# A nanobody against a bacterial GIY-YIG domain

The target was a bacterial protein containing a GIY-YIG domain, a fold common among nucleases. The site covered a strand surface (Tyr8, Asn13, Gln14, Tyr15, Ile17, Lys45, Val47), loop residues including Leu10, His69 and Lys70, and helical residues from Lys66 to Asn79.

Target sequence: MYFTYILYSLINNQYYIGCTNNLNDRIKRHNSGKVRSTKSYKPWKLVYKEAYNTLSEARKRESQIKSWHKRATIEKLINGLIV

Starting nanobody: QVQLVESGGGLVQPGGSLRLSCAASGSTFRTVASGWYRQAPGKQRELVAHILSFGLAFYADSVKGRFTISRDNAKNTVYLQMNSLKPEDTAVYYCNESRDDSDDSDYRLGPLYSSWGQGTQVTVSS

Structure prediction before any mutation:
């Protein structure tokens, strides 16, 4: 099982989008400062996830969500207003 | 310049309730998030509750199930309903708001502005 996920920084209100086959471990790594791109703004909260059978599907969705760029669009996805 | 004014603090017995309010004025910038923090004497300021502009809320473990954060967008006011108060909840409570001066801000960037209130004392004592 693979996940496309969105984290939210309580420090600066930033979002991070990624994918993984072990969501709990990956969130722990972000919050322990073991991920260079996110260590400066921990703690991070999981605010969104989608499950996929394959890594390819999860990565395709990750790229799609990243391509939206706008905070407001990401927030609509999290709030269930878009797919 | 945003002004944040807290109210609703006071002295209450253990098991009692208080409702804090934080009214914001003076800004046209979009609110991204609002929060309540507290600081007890000799301790660091800690997050109590945090709410995103679309209603998603987070709580410190120590207050889950007892405190509720909410927003009234029409009044530009954020609230903290505090129930089942304990002596360890005694602190100065501060509201915080993060605001964005852009309609098109990127999800990878933080908001440009963060503002703090002056604080309101909550004392829980028998």
């Amino acid at each position: 099982m693979y996940f496309t996920y969105i984290l939210y920084s309580l420090i600066n209100n930033q979002y991070y989008i990624g994918c993984t086959n072990n969501l709990n471990d990956r969130i722990k790594r972000h919050n322990s400062g073991k991920v260079r791109s996110t260590k400066s703004y921990k703690p991070w909260k999981l605010v969104y996830k989608e499950a996929y059978n394959t890594l390819s599907e999860a990565r395709k969705r990750e790229s799609q969500i990243k391509s939206w760029h706008k905070r407001a669009t990401i927030e609509k996805l999290i709030n269930g207003l878009i797919v | 310049q945003v002004q944040l004014v807290e109210s609703g603090g006071g002295l209450v017995q253990p098991g009692g309730s208080l409702r804090l309010s934080c009214a914001a004025s003076g800004s046209t910038f979009r609110t991204v998030a609002s929060g309540w923090y507290r600081q007890a004497p000799g301790k660091q300021r800690e997050l109590v509750a945090h709410i995103l502009s679309f209603g998603l809320a987070f709580y410190a473990d120590s207050v889950k199930g007892r405190f509720t954060i909410s927003r009234d967008n029409a009044k530009n006011t954020v609230y903290l309903q505090m129930n089942s108060l304990k002596p360890e909840d005694t602190a100065v409570y501060y509201c915080n708001e993060s605001r964005d001066d852009s309609d098109d801000s990127d999800y990878r960037l933080g908001p440009l502005y963060s503002s703090w209130g002056q604080g309101t004392q909550v004392t829980v004592s028998s």

Numbering is sequential along each chain, not by an antibody scheme. All structures and binding effects described here were computed, not measured. Each step mutated the nanobody and was compared with the baseline, the best design up to that point.

## The CDR loops across the site

Step 1 combined Phe54→Tyr, Arg108→His and Pro111→Gln. Phe54 had rested against target Glu75, Ile78 and Asn79, Arg108 had a backbone hydrogen bond with target Gln14, and Pro111 lay on target Asn13. The variant ranked far lower. No reliable binding arrangement emerged, so the cause could not be traced.

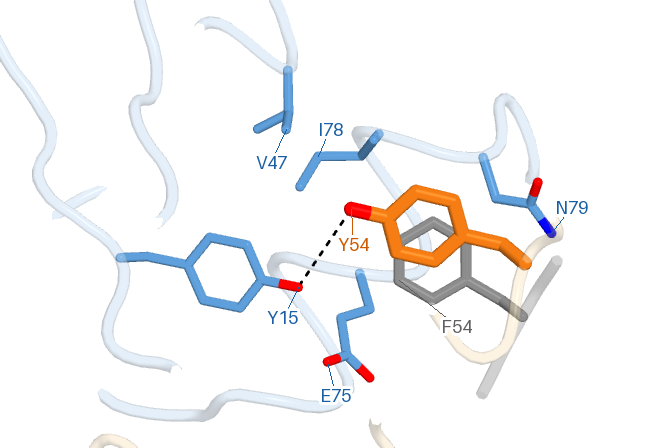
Phe54→Tyr near target Glu75, Ile78 and Asn79, with the old side chain gray, the new one orange and target residues blue. These views use one predicted model apiece and draw its polar contacts as dashes; only those that persist from model to model count as bonds in the text.

Step 2 tried Arg108→Ser, again at the link to target Gln14, with Ser114→Ile at a position lacking steady contact. The pair was predicted to be strongly deleterious. The nanobody's placement became uncertain, leaving no contacts to interpret.

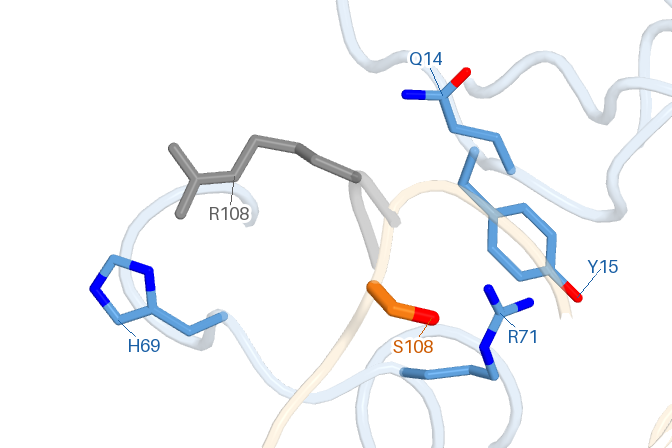
Arg108→Ser, laid onto the earlier pose, with target Gln14, Tyr15, His69 and Arg71.

Step 3 made Asp104→Arg, Asp106→Glu and Tyr107→Arg in CDR3. Asp104 had a salt bridge to target Lys70, while Asp106 was peripheral. Tyr107 nestled among target Tyr15, Ile17, Lys66, His69 and Ile74, pairing its backbone with Tyr15 and His69. This design ranked far lower. Neither arginine held a contact, and neighboring backbone bonds disappeared. Added positive charge probably suited this basic patch poorly, as did losing the ring.

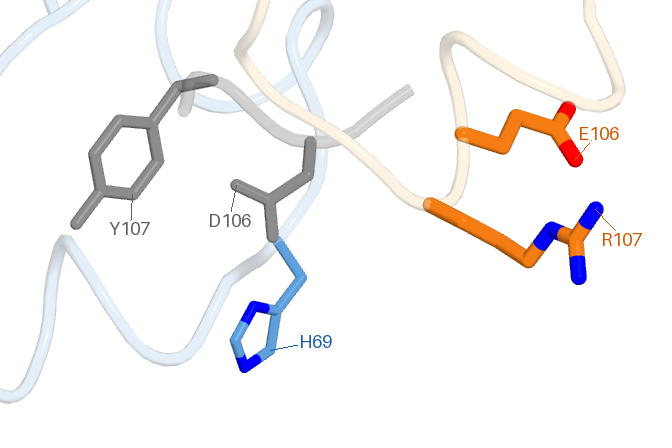
Tyr107→Arg and Asp106→Glu by target His69, with the old binder laid onto the new pose.

Step 4 brought Val32→Gln, Ala33→His and Asp104→Glu. Val32 had leaned on target Asn13, Ala33 grazed target Tyr8 and Asn13, and Asp104 paired with target Lys70. The predicted effect was severely deleterious. Larger CDR1 side chains may have crowded the interface, but there was no trustworthy pose to check.

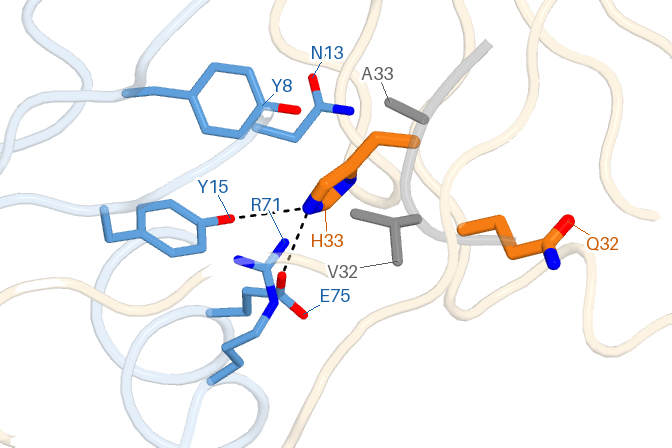
Ala33→His and Val32→Gln with target Tyr8, Asn13, Tyr15 and Arg71.

## CDR3 around target Asn13, Gln14 and Arg71

Step 5 introduced Ser98→Ala, Asp100→Glu and Leu109→Asn. Ser98 had hydrogen-bonded to target Asn13, Asp100 only brushed target Arg71, and Leu109 had a backbone hydrogen bond with that arginine. The combination ranked higher and became the baseline. Glu100 formed a salt bridge to Arg71, plausibly because it reached one methylene farther. Ala98 gave up its hydrogen bond, Asn109 kept the backbone one, and nanobody Leu47 settled against target Leu10.

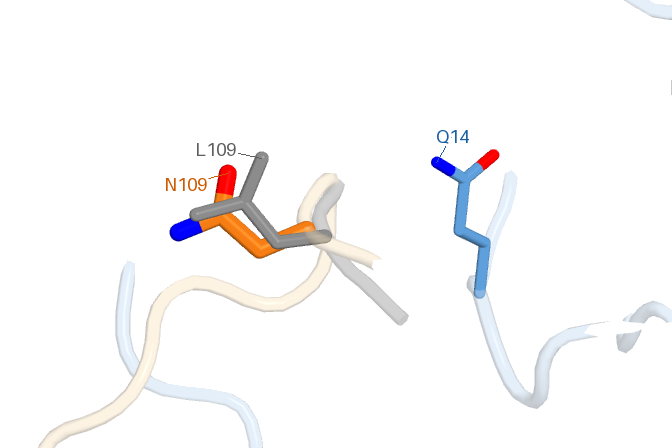
Leu109→Asn beside target Gln14.

Step 6 paired Ser105→Gln with Arg108→Ser, at residues with backbone bonds to target Arg71 and Gln14, respectively. It ranked lower. Gln105 preserved its bond, but Ser108 merely skimmed Gln14 and Tyr15, so losing the Gln14 link may have been the cost.

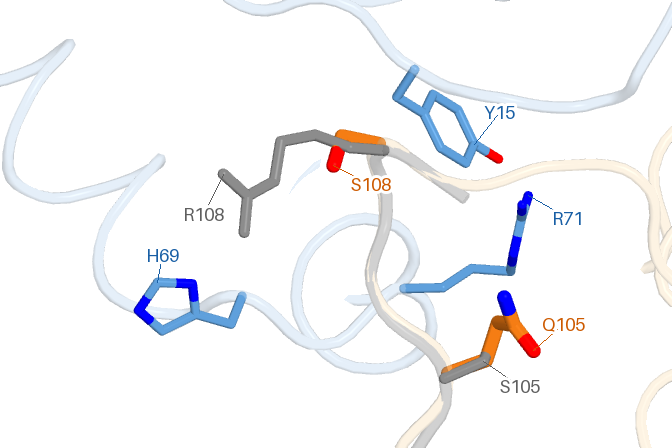
Ser105→Gln and Arg108→Ser with target Tyr15, His69 and Arg71.

Step 7 applied Leu112→Ile and Ser114→Ile, where neither residue had steadily touched the target. The change was predicted to be beneficial and was carried forward. Ile112 packed against target Asn13 and Arg71, and Ile114 grazed Asn13. The backbone bond to target Gln14 passed from Arg108 to Gly110, while Asn109 let go of target Arg71 and Phe58 of target Tyr8. The β-branched side chains may have reseated the loop. Since Ile114 was acceptable here, Arg108→Ser became the likelier problem in step 2.

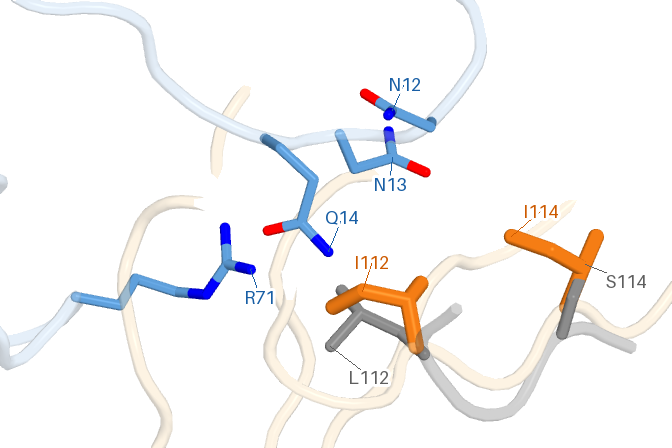
Leu112→Ile and Ser114→Ile with target Asn12, Asn13, Gln14 and Arg71.

## The strand surface and its margins

Step 8 combined Phe58→Ser, Arg108→Leu and Gly110→Phe. Phe58 had covered target Leu10 and Lys45, Arg108 was now marginal, and Gly110 held the bond to target Gln14. The design ranked far lower and could not be placed with confidence. Removing an aromatic contact or burdening the glycine could each have been responsible.

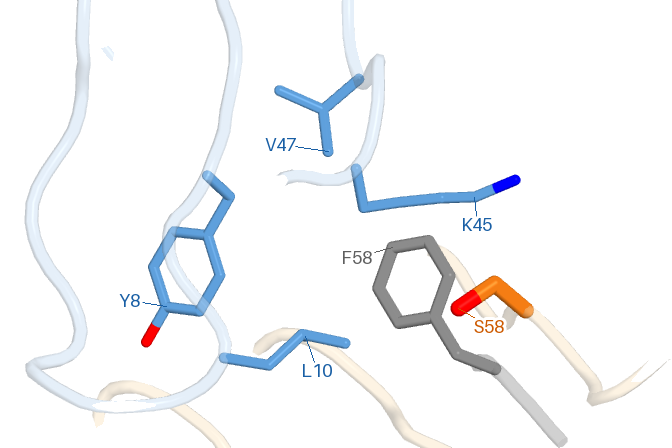
Phe58→Ser with target Tyr8, Leu10, Lys45 and Val47.

Step 9 made Leu52→Tyr, where leucine sat on target Tyr8, and Gly110→Asn at the link to target Gln14. Together they were predicted to be strongly deleterious. Again no dependable pose formed. The loop may need glycine's backbone freedom, though both Gly110 replacements came with CDR2 mutations.

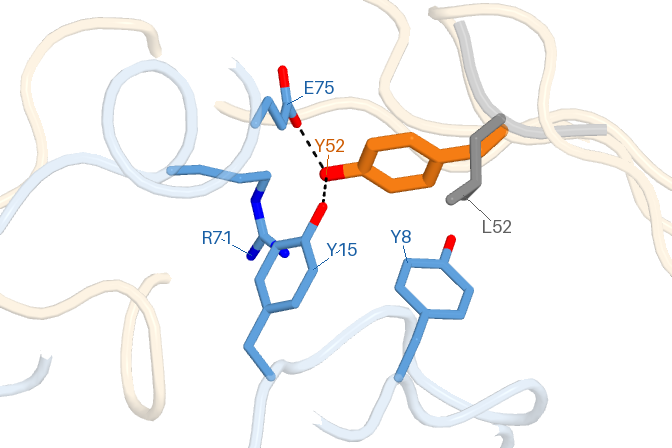
Leu52→Tyr with target Tyr8, Tyr15, Arg71 and Glu75.

Step 10 tested Ala98→Ser, Glu100→Thr and Ile114→Glu. Ala98 and Ile114 had lightly touched target Asn13, and Glu100 bridged to target Arg71. The result ranked lower. Ser98 regained its hydrogen bond and Asp104 its salt bridge to target Lys70, but Thr100 and Glu114 held nothing, and Ile112 left Asn13. The recovered polar contacts apparently did not offset these losses.

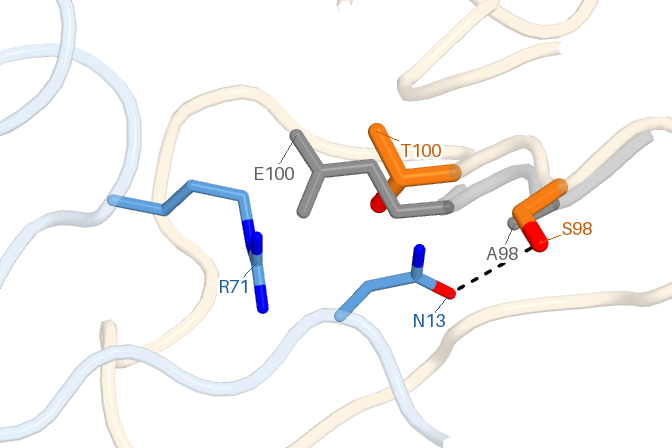
Ala98→Ser and Glu100→Thr with target Asn13 and Arg71.

Step 11 introduced His50→Arg, Ser53→Arg and Tyr107→His. His50 had hydrogen-bonded to target Tyr8 and packed on it and Leu10, Ser53 grazed target Glu75, and Tyr107 occupied its niche by target Tyr15. This variant ranked far lower. With two central contacts altered and no credible pose, the effects were inseparable.

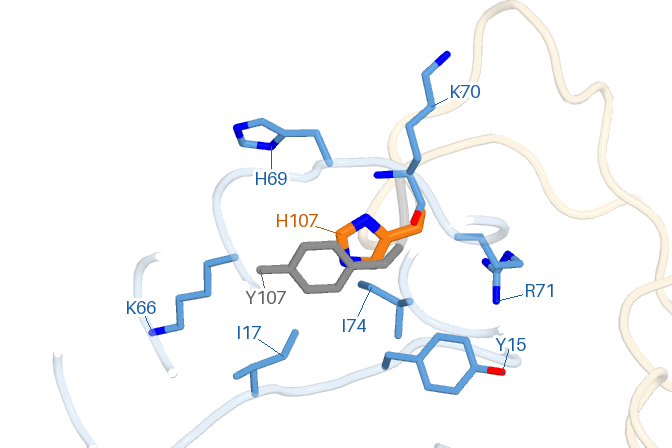
Tyr107→His with target Tyr15, Ile17, Lys66, His69 and Ile74.

## The helical edge and the niche by target Tyr15

Step 12 combined Thr31→Leu, at a position without steady contact, with Ser105→Gln and Arg108→Ser. Ser105 still paired its backbone with target Arg71, while Arg108 only brushed target Gln14, Tyr15 and His69. The trio ranked higher and became the baseline. Gln105 kept the backbone bond, Ser108 stayed marginal, Leu31 made no steady contact, and nanobody Arg30 gained packing on target Ala72. Unlike in step 6, Gly110 already held Gln14, which may have made Arg108 dispensable. An indirect contribution from Leu31 was also possible.

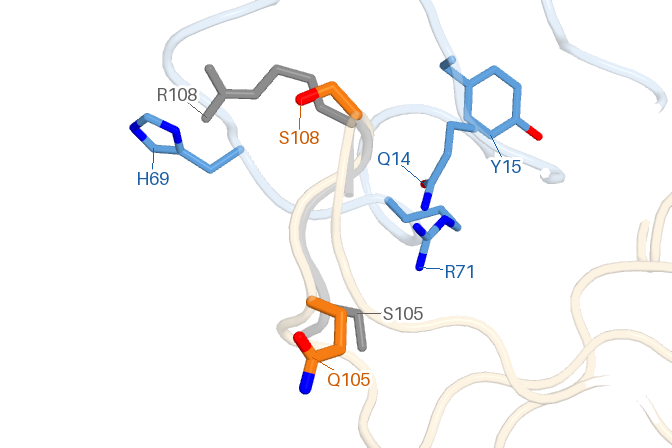
Ser105→Gln and Arg108→Ser with target Gln14, Tyr15, His69 and Arg71.

Step 13 made Leu52→Met, Phe54→Leu and Tyr107→Phe, whose original residues contacted target Tyr8, the helix at Ile78 and the Tyr15 niche, respectively. These conservative swaps were predicted to be highly deleterious. Met52 added contact with Tyr15, but Leu54 lost Ile78, and Phe107 left the niche and its backbone bonds. The tyrosine hydroxyl may matter, although no hydrogen bond to it had been identified.

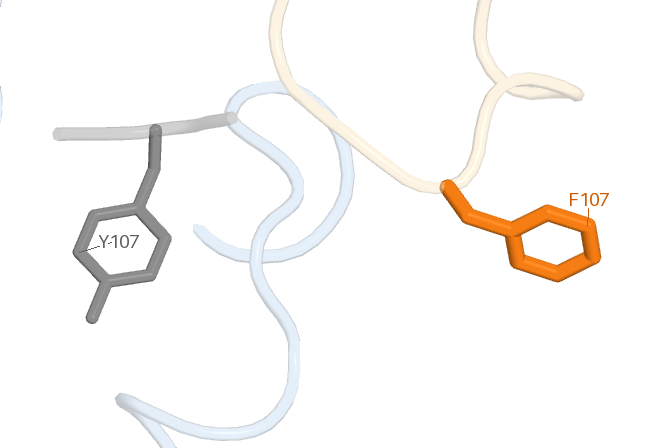
Tyr107→Phe, with the old binder laid onto the new pose and no target residue near enough to draw.

Step 14 tried Arg30→Tyr, Asp106→Asn and Tyr107→Arg. Arg30 had touched target Ala72 and formed a salt bridge with Glu75, Asp106 had a backbone bond with target Arg71, and Tyr107 filled the niche. The design ranked far lower. Tyr30 hydrogen-bonded to Glu75, but Asn106 and Arg107 barely reached the target, and Gln105 lost its backbone pairing. As in step 3, arginine seemed unable to anchor the loop.

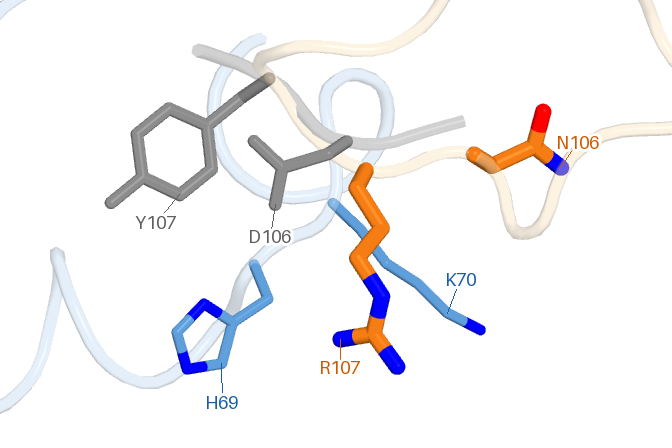
Tyr107→Arg and Asp106→Asn by target His69 and Lys70, with the old binder laid onto the new pose.

Step 15 brought Arg30→Leu, Leu52→Ile and Asn109→Ser, at residues that had engaged target Ala72 and Glu75, rested on target Tyr8, and skimmed target Gln14, respectively. A large deleterious effect was predicted. Ile52 still packed on Tyr8 and Ser109 stayed peripheral, but Leu30 lost contact. The missing salt bridge probably contributed, along with the loss of the backbone bonds from Asp106 to target Arg71 and Tyr107 to target Tyr15.

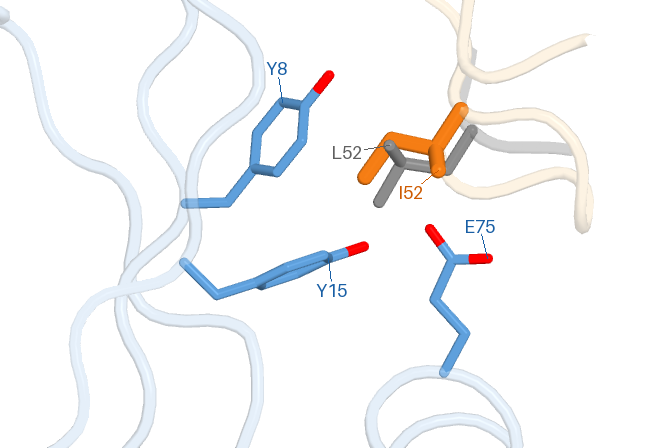
Leu52→Ile with target Tyr8, Tyr15 and Glu75.

Step 16 combined Phe54→Leu, Glu100→Ile and Tyr107→Ser, altering the contacts at target Ile78, Arg71 and the Tyr15 niche. It ranked far lower. Leu54 again missed Ile78, Ile100 could not form a salt bridge, and Ser107 only grazed target His69. Serine was presumably too small for the niche, though all three losses could have counted.

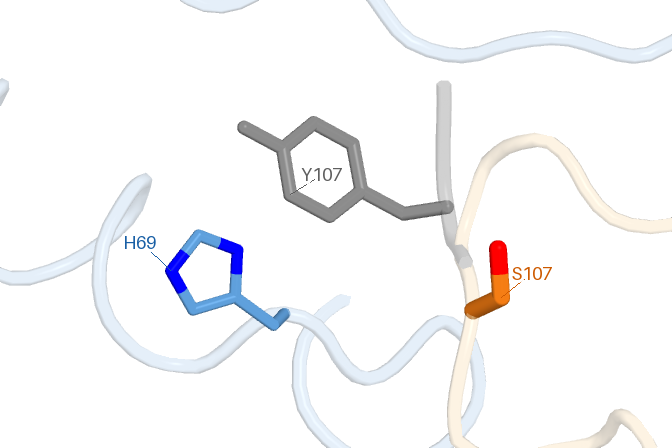
Tyr107→Ser by target His69, with the old binder laid onto the new pose.

Step 17 made Ala98→Ser, Glu100→Ser and Ser108→Gly. Ala98 by now packed on target Asn13, Glu100 paired with target Arg71, and Ser108 brushed target Gln14 and Tyr15. The set was predicted to be strongly deleterious. Ser98 hydrogen-bonded to Asn13 and Gly110's neighbor but one, Gly108, made a backbone bond with Arg71. However, the salt bridge and Gln105's backbone pairing vanished. As in step 10, new hydrogen bonds seemed poor compensation for Glu100.

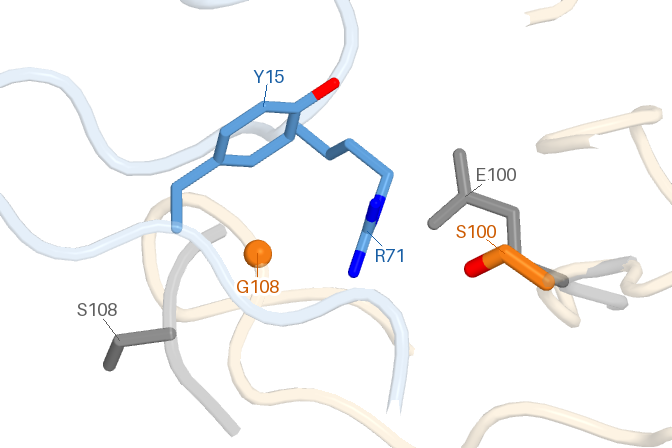
Ser108→Gly and Glu100→Ser by target Tyr15 and Arg71, with the old binder laid onto the new pose.

## The whole interface

The best design came from step 12, ranked far higher than the start and had a confidently predicted interface. It carried Thr31→Leu, Ser98→Ala, Asp100→Glu, Ser105→Gln, Arg108→Ser, Asn109 in place of leucine, Leu112→Ile and Ser114→Ile.

Final nanobody: QVQLVESGGGLVQPGGSLRLSCAASGSTFRLVASGWYRQAPGKQRELVAHILSFGLAFYADSVKGRFTISRDNAKNTVYLQMNSLKPEDTAVYYCNEAREDSDDQDYSNGPIYISWGQGTQVTVSS

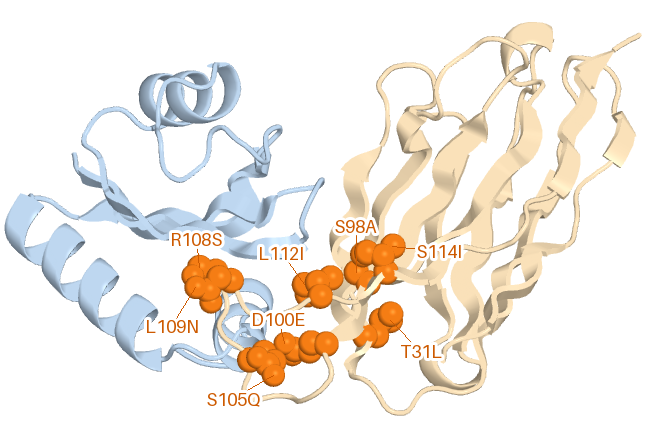
The final complex, with the target pale blue, the nanobody pale orange and side chains that differ from the start as orange spheres.

Because mutations always came in groups, individual preferences remain inferences. The predictions favored tyrosine at nanobody position 107, lodged among target Tyr15, Ile17, Lys66, His69, Arg71 and Ile74, with its backbone bonds intact. Every design replacing it ranked far lower, even with phenylalanine. Around target Arg71, they favored a long acid at 100, backbone bonds from 105, 106 and 110, and isoleucine at 112, which also covered target Asn13. Arg30 supplied the opposite charge for target Glu75.

In CDR2, the predictions favored keeping His50 and Leu52 on target Tyr8, Phe54 against target Ile78, and nonpolar Leu56 and Phe58 over the patch formed by target Leu10, Lys45 and Val47. They argued against adding positive charge near target Lys70 and Arg71, shrinking the aromatic contacts, giving Gly110 a side chain, or replacing Arg108 before another residue held target Gln14.